Fitting a minibinder to the lactose-specific EIIA component

The site on the lactose-specific EIIA component of the PTS system posed a problem of mixed chemistry. Its helices and a connecting loop present aliphatic side chains and a tyrosine among glutamines, a histidine and several acids, so a binder has to cover nonpolar surface without stranding the polar groups beside it.

The target sequence was: MEDIEMIAFKIISNAGDVFSHMYEALQNAKKGNWEESDQHVKTADEKLKAAHLVQTDLIQKEAQGEKTSYSILMVHAQDHLANAILSQVMFQELIEIYRNKK

The starting minibinder, 91 residues long, was: SPRLEVIEFVARYRELMRQYWEYMYKKEGGLFPSPEEAEKVRKRVRKDIKELVKRMKEFVEENKDDESLKKHRELLRELIKDFESIIKILA

Predicted structure:
């Protein structure tokens, strides 16, 4: 198991990248730059999956009886991940509004 | 609308994950005022998670043939997987 602070940092970093890439995807969608928008969405999806896999692995280990350490840093990292998941879904809906414009 | 429902599911998932992580942090750190308060929180969080899982599973089944919702169903399945494990943890 990687050090808990390193794990939390990976989650925080990837979650932040999700928001940044979805923001850029929306800006490109507003300009009609669909290739660039789609690439940012793809990158955000990769970052989200990476962060979420870390959390899922920790949860599954706890469910299997492995005791994990809980720290305020990890709780904070989880907040970043949950917010990233929600923001990704919300940004995607905004992007779809622009995709459907004529 | 289905897309709005997914946003609402994910918003609820976020809130319940926050409650789960707060519970685990307090439980492991001995930060609850009493064992009775810890049990009350555990039971409430577990119940709310089970209810959301039920609703998300119904959505996935009801929309299984809608290609426009494929990515949404995939996301919800991953969130359900987290919650299934958490339901066991909180048993």
């Amino acid at each position: 198991m990687e050090d808990i602070e390193m794990i939390a940092f990976k989650i925080i970093s990837n979650a932040g990248d999700v928001f940044s890439h979805m923001y850029e995807a929306l800006q490109n969608a507003k300009k009609g730059n669909w290739e660039e928008s789609d690439q940012h969405v793809k990158t955000a999806d990769e970052k989200l999956k990476a962060a979420h896999l870390v959390q899922t692995d920790l949860i599954q280990k706890e469910a299997q009886g492995e005791k994990t350490s809980y720290s305020i840093l990890m709780v904070h990292a989880q907040d970043h991940l949950a917010n990233a998941i929600l923001s990704q879904v919300m940004f995607q809906e905004l992007i779809e509004i622009y995709r459907n414009k004529k | 609308s289905p897309r709005l429902e997914v946003i609402e599911f994910v918003a609820r998932y976020r809130e319940l994950m926050r409650q789960y992580w707060e519970y685990m942090y307090k439980k492991e750190g001995g930060l609850f005022p009493s064992p009775e308060e810890a049990e009350k929180v555990r039971k409430r969080v577990r119940k709310d998670i089970k209810e959301l899982v039920k609703r998300m599973k119904e959505f996935v089944e009801e929309n299984k043939d809608d290609e426009s919702l494929k990515k949404h169903r995939e996301l919800l399945r991953e969130l359900i997987k987290d919650f299934e494990s958490i339901i066991k943890i909180l048993a």

Every structure and every change in binding described here was computed from modelled interfaces, and none was measured. The binder's first helix ran from target Glu93 to the loop around target Tyr70, while its third helix lay along the target from His52 to Ala63. Each candidate carried mutations in the working design, meaning the best binder so far, and was compared with it.

The first candidate had tyrosine in place of Trp21, a first-helix residue that rested on target Tyr70, Met74 and Gln78. It was predicted to bind more tightly and became the working design. The tyrosine lay against target Tyr70, Val75 and Gln78 and hydrogen-bonded to that glutamine, suggesting that a ring with a polar tip suits this partly polar patch.

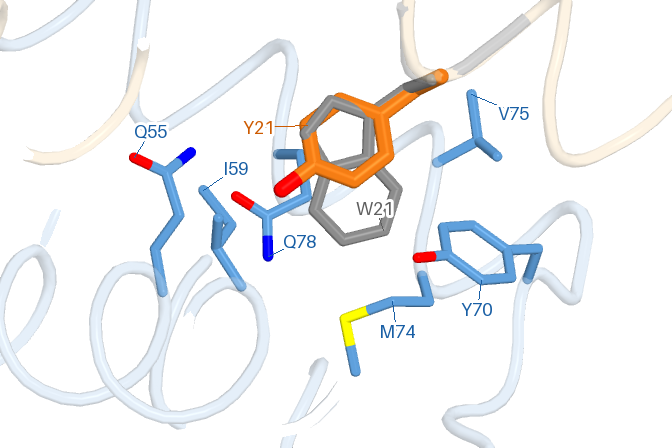
Tyrosine (orange) in place of Trp21 (gray), with target residues including Tyr70, Met74, Val75 and Gln78 in blue. In every panel, a dashed line is a polar contact in that particular model; the description keeps to bonds found in a majority of the models.

Next came glutamate in place of Val10, leucine in place of Tyr25 and methionine in place of Glu78. On the target, the valine had touched Ile85 and Leu86, the tyrosine Ser71, Ile72 and Val75, and the glutamate only the edge of His52. The candidate scored far below the working design. No reliable complex emerged, though a charge facing two aliphatic residues was a plausible liability.

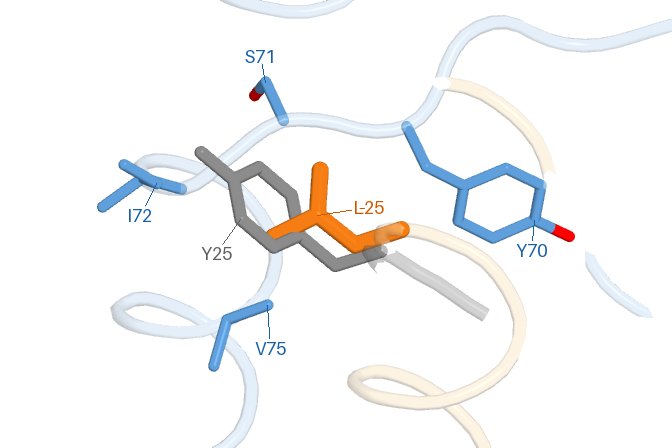
Leucine in place of Tyr25, with target Tyr70, Ser71, Ile72 and Val75.

Histidine in place of Arg3 was combined with tyrosine in place of Val10 and methionine in place of Asp82. The arginine had paired with target Glu93, and the third-helix aspartate had hydrogen-bonded to target His52 and Thr56. Predicted binding was much weaker. The binder could not be placed with confidence, leaving the cause open.

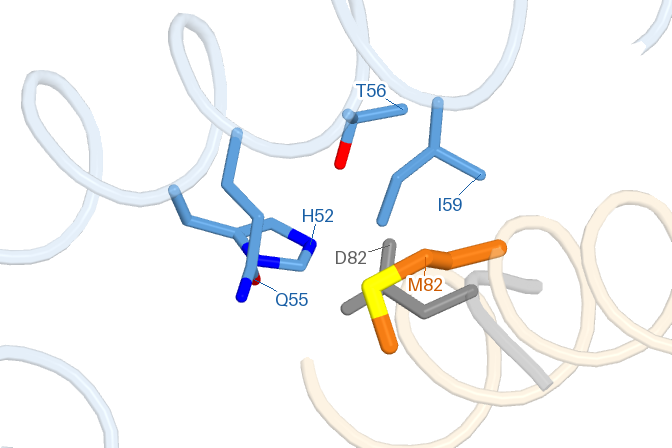
Methionine in place of Asp82, with target His52, Gln55, Thr56 and Ile59.

Another candidate carried lysine in place of Arg3, serine in place of Arg14, tryptophan in place of Tyr21 and threonine in place of Ile89. Binder Arg14 had touched target Ala82 and hydrogen-bonded to Asn83, while the isoleucine met target Glu62 and Ala63. This set scored far below the working design. Lysine kept the salt bridge, but serine lost the bond to target Asn83, probably adding to the cost of restoring tryptophan.

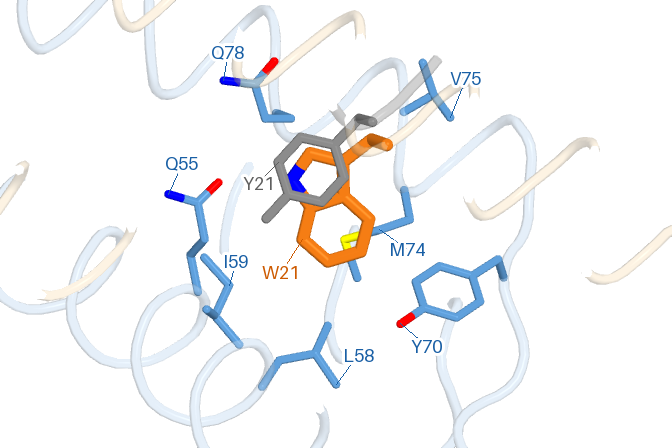
Tryptophan in place of Tyr21, with target Leu58, Tyr70, Met74 and Gln78.

The fifth candidate had leucine in place of Tyr20, phenylalanine in place of Tyr25, arginine in place of Lys81 and methionine in place of Ile89. Binder Tyr20 had hydrogen-bonded to target Tyr70, and the lysine had leaned on target Thr56. It was predicted to bind far more weakly. Removing two hydroxyls near the target loop may have mattered, but there was no dependable structure to consult.

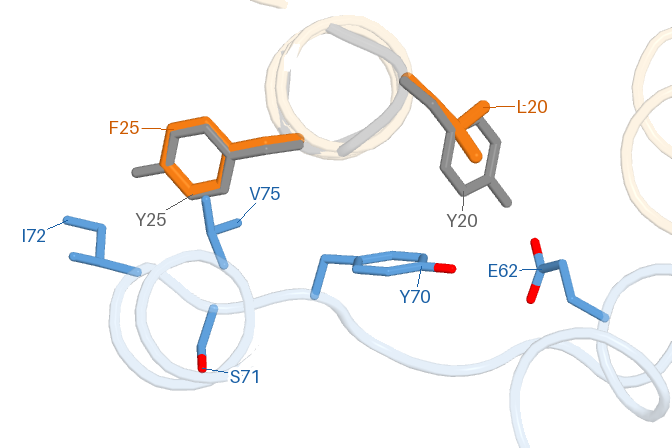
Phenylalanine in place of Tyr25 and leucine in place of Tyr20, with target Glu62, Tyr70 and Ile72.

Glutamate in place of Ala11 came with tyrosine in place of Leu75 and threonine in place of Asp82. The alanine had sat against target Leu86, and the leucine against target Ile85. The result scored far below the working design. Glutamate only grazed target Leu86, tyrosine turned to target Leu48 and His52, and threonine lacked the aspartate's hydrogen bonds. Poorer cover of the aliphatic patch was one likely cost.

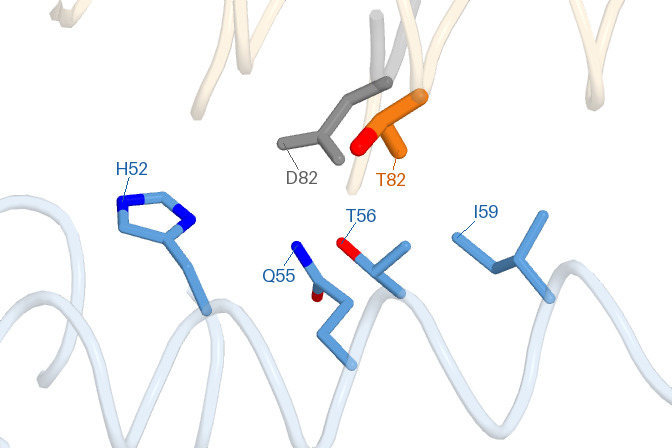
Threonine in place of Asp82, with target His52, Gln55, Thr56 and Ile59.

Then came glutamate in place of Ile7, valine in place of Tyr21 and asparagine in place of Lys81. The isoleucine had contacted target Val89 and Glu93. This candidate was predicted to bind more weakly. Glutamate met target Met90 instead, asparagine hardly reached target Thr56, and valine kept the tyrosine's neighbours without its hydrogen bond. Any of these could have contributed.

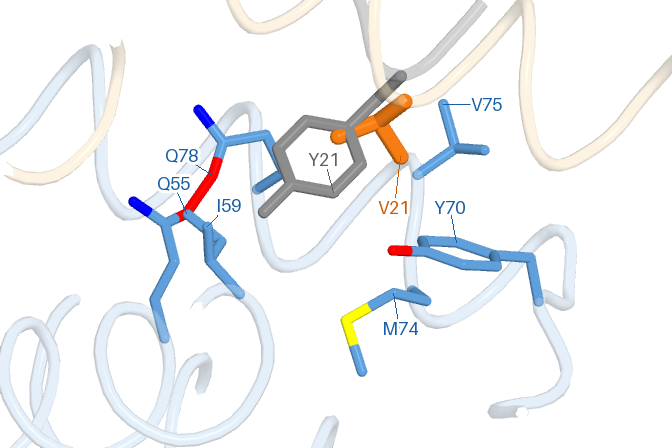
Valine in place of Tyr21, with target Tyr70, Val75 and Gln78.

Arginine in place of Tyr21 was tested alone, replacing the ring that lay on target Tyr70, Val75 and Gln78. It scored below the working design. Arginine still hydrogen-bonded to the glutamine but lost the other two contacts, so a polar link apparently could not substitute for the ring's packing.

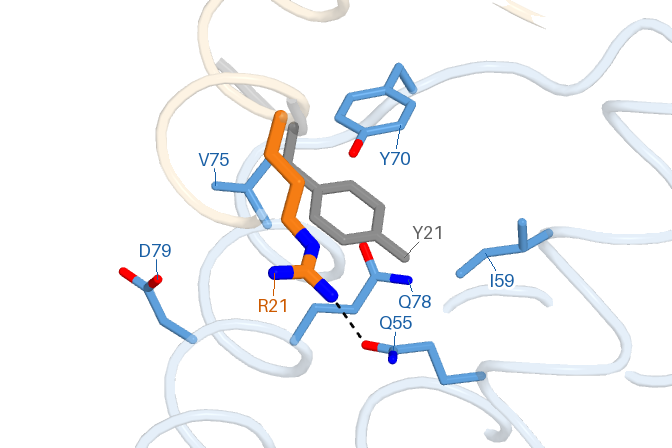
Arginine in place of Tyr21, with target Tyr70, Val75, Gln78 and Asp79.

The ninth candidate combined histidine in place of Arg3, histidine in place of Glu78 and methionine in place of Asp82, altering the partner of target Glu93 and two acids near target His52. It was predicted to bind much more weakly. Binder His3 hydrogen-bonded to target Glu93, binder His78 found no lasting partner, and methionine lay on target Gln55 and Ile59. That packing perhaps failed to repay the lost bonds to target His52 and Thr56.

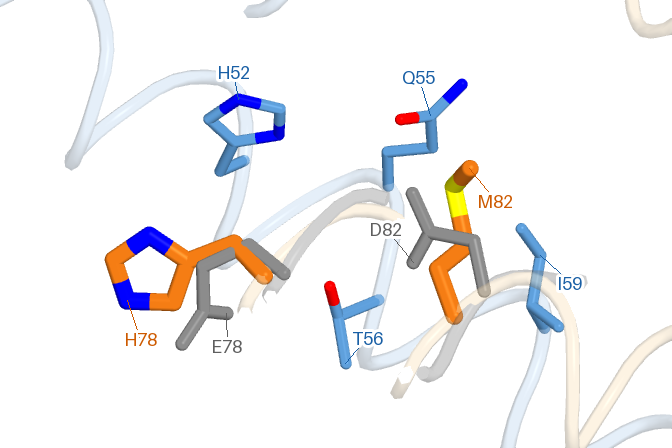
Methionine in place of Asp82 and histidine in place of Glu78, with target His52, Gln55, Thr56 and Ile59.

The next had alanine in place of Glu5, threonine in place of Glu22, lysine in place of His72 and leucine in place of Asp82. Neither glutamate had held on to the target, the histidine had brushed target Glu93, and the aspartate had bonded to target His52 and Thr56. It scored above the working design, and all four mutations were kept. Lysine formed a salt bridge with target Glu93, leucine fitted against target His52, Gln55, Thr56 and Ile59, and binder Tyr21 now hydrogen-bonded to target Gln55. Leucine's branched shape may have covered this patch better than methionine had, although no single mutation could be credited.

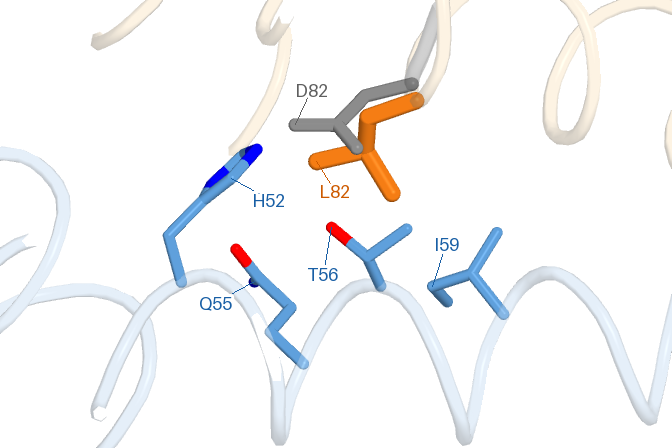
Leucine in place of Asp82, with target His52, Gln55, Thr56 and Ile59.

Isoleucine in place of Ala11, phenylalanine in place of Tyr21 and lysine in place of Leu82 followed, at positions facing target Leu86, Tyr70 and Ile59 respectively. Binding was predicted to be far weaker. Isoleucine kept its contact, but phenylalanine could not hydrogen-bond to target Gln55, and binder Tyr20 lost hold of target Tyr70. Lysine made new hydrogen bonds, though possibly at the price of partly burying its charge.

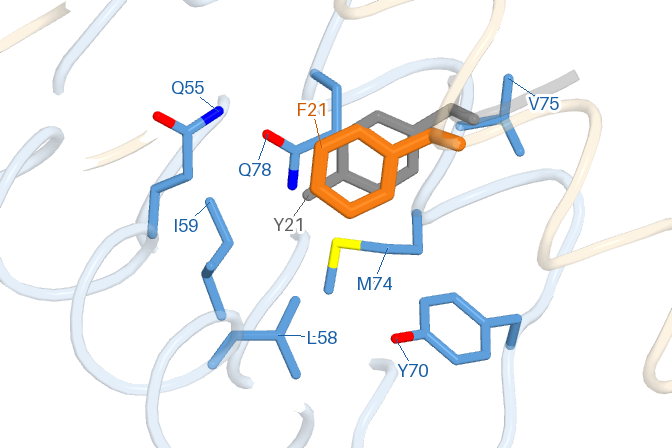
Phenylalanine in place of Tyr21, with target Gln55, Leu58, Ile59, Tyr70 and Gln78.

The twelfth candidate had asparagine in place of Arg3, methionine in place of Ala11, leucine in place of Tyr25 and phenylalanine in place of Ile89. The old residues had spanned the site, touching target Glu93, Leu86, Ile72 and Ala63 respectively. It scored far below the working design. Crowding by the two enlarged side chains was conceivable, but no convincing binding arrangement was found.

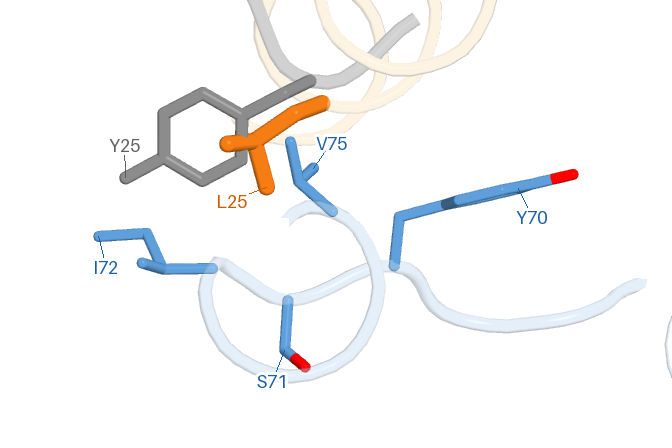
Leucine in place of Tyr25, with target Tyr70, Ser71, Ile72 and Val75.

Aspartate in place of Met24 changed a single first-helix residue that rested on target Tyr70. This candidate was predicted to bind far more weakly. The aspartate still touched that ring but sat close to target Glu62, and binder Tyr20 and Tyr21 both lost contact with target Tyr70. Repulsion between the acids probably unsettled the aromatic cluster.

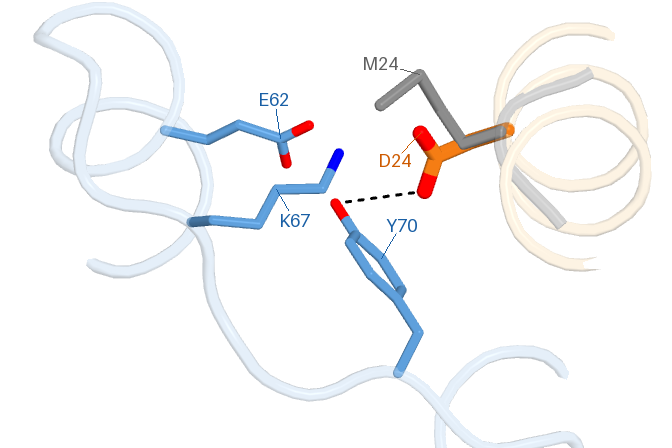
Aspartate in place of Met24, with target Glu62, Lys67 and Tyr70.

Glycine in place of Arg3 was then joined by leucine in place of Arg18 and glutamine in place of Glu28. Binder Arg3 had paired with target Glu93, the other arginine had skimmed target Gln78 and Asp79, and the glutamate had lain near target Glu62. The candidate was predicted to bind more tightly, and all three mutations were carried forward. Glutamine hydrogen-bonded to the backbone of target Thr68 and Tyr70 and rested against the latter, while glycine and leucine made only marginal contact. Exchanging a repelled acid for an amide was the likeliest benefit, though it was not isolated. The lost salt bridge was perhaps affordable because binder Lys72 also paired with target Glu93.

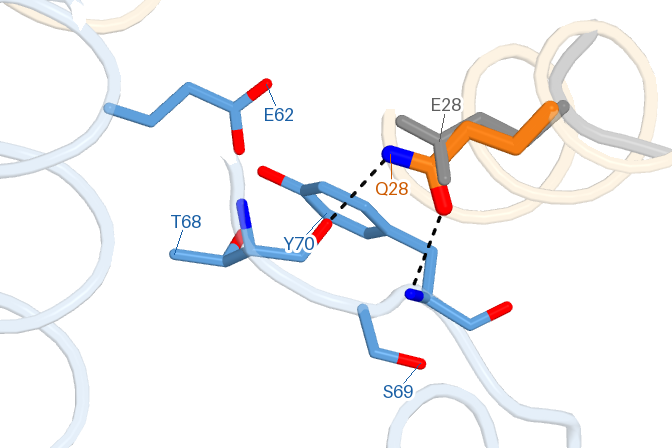
Glutamine in place of Glu28, with target Glu62, Thr68, Ser69 and Tyr70.

Asparagine in place of Met17 altered a first-helix residue in only light contact with target Gln55 and Gln78. It scored below the working design. Asparagine hydrogen-bonded to the backbone of target Gln78, but binder Tyr21 lost its bond to target Gln55, and binder Tyr20 and Leu82 each lost some packing. The methionine may have been supporting its neighbours.

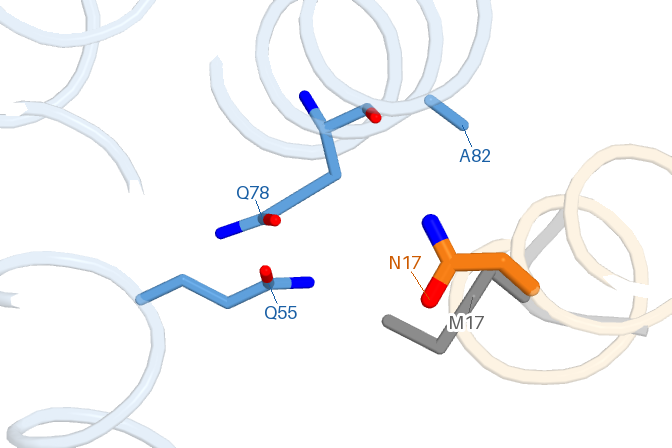
Asparagine in place of Met17, with target Gln55, Gln78 and Ala82.

Another candidate carried phenylalanine in place of Tyr13, isoleucine in place of Tyr25 and histidine in place of Ile89. The first position had made only glancing contacts, the second had covered target Tyr70, Ser71 and Ile72, and the third target Glu62 and Ala63. It scored far below the working design. The new side chains largely preserved those contacts, so they explained little, although binder Tyr20 came away from target Ile59 and Tyr70.

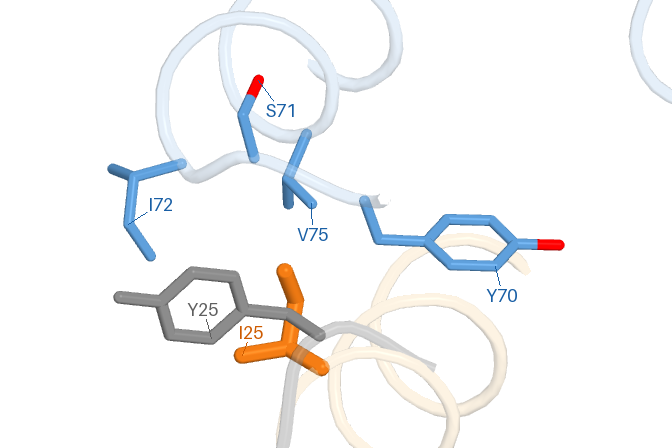
Isoleucine in place of Tyr25, with target Tyr70, Ser71, Ile72 and Val75.

Tryptophan in place of Val10 was tried alone, where the valine nestled among target Ile85, Leu86 and Val89. Predicted binding was far weaker. No trustworthy complex was obtained, most likely because the indole was too large for a space that suited valine.

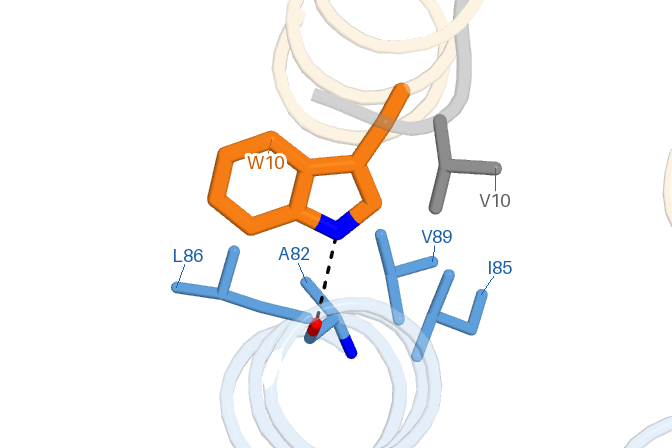
Tryptophan in place of Val10, with target Ala82, Ile85, Leu86 and Val89.

The best design was therefore the fourteenth candidate, which differed from the start by Gly3, Ala5, Leu18, Tyr21, Thr22, Gln28, Lys72 and Leu82. It scored far above the starting design, and its interface was predicted with confidence.

Its sequence was: SPGLAVIEFVARYRELMLQYYTYMYKKQGGLFPSPEEAEKVRKRVRKDIKELVKRMKEFVEENKDDESLKKKRELLRELIKLFESIIKILA

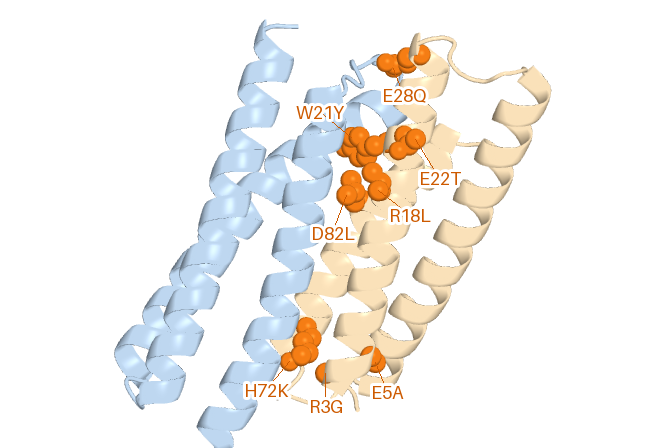
The final complex, with the target pale blue, the binder pale orange and side chains that differ from the start as orange spheres.

The predictions favored compact nonpolar residues at binder positions 7, 10 and 11, over the target's Ile85, Leu86, Val89 and Met90, followed by Arg14 reaching target Asp79 and Asn83. Around target Tyr70 they favored the binder's Tyr20, Tyr21, Met24 and Tyr25, with Met17 nearby and a neutral amide at position 28 to meet the loop backbone. Position 21 did best with both a ring and a hydroxyl. On the third helix, the preferred design set Lys72 against target Glu93, Leu75 on target Ile85, Leu82 between target His52 and Ile59, and Ile89 by target Ala63.

Single mutations supported the preferences at binder positions 10, 17, 21 and 24, while the rest relied on grouped mutations and modelled contacts. The predictions argued against bulk at position 10, acids facing the aliphatic patch or target Glu62, and polar replacements that offered a hydrogen bond at the expense of the surrounding packing.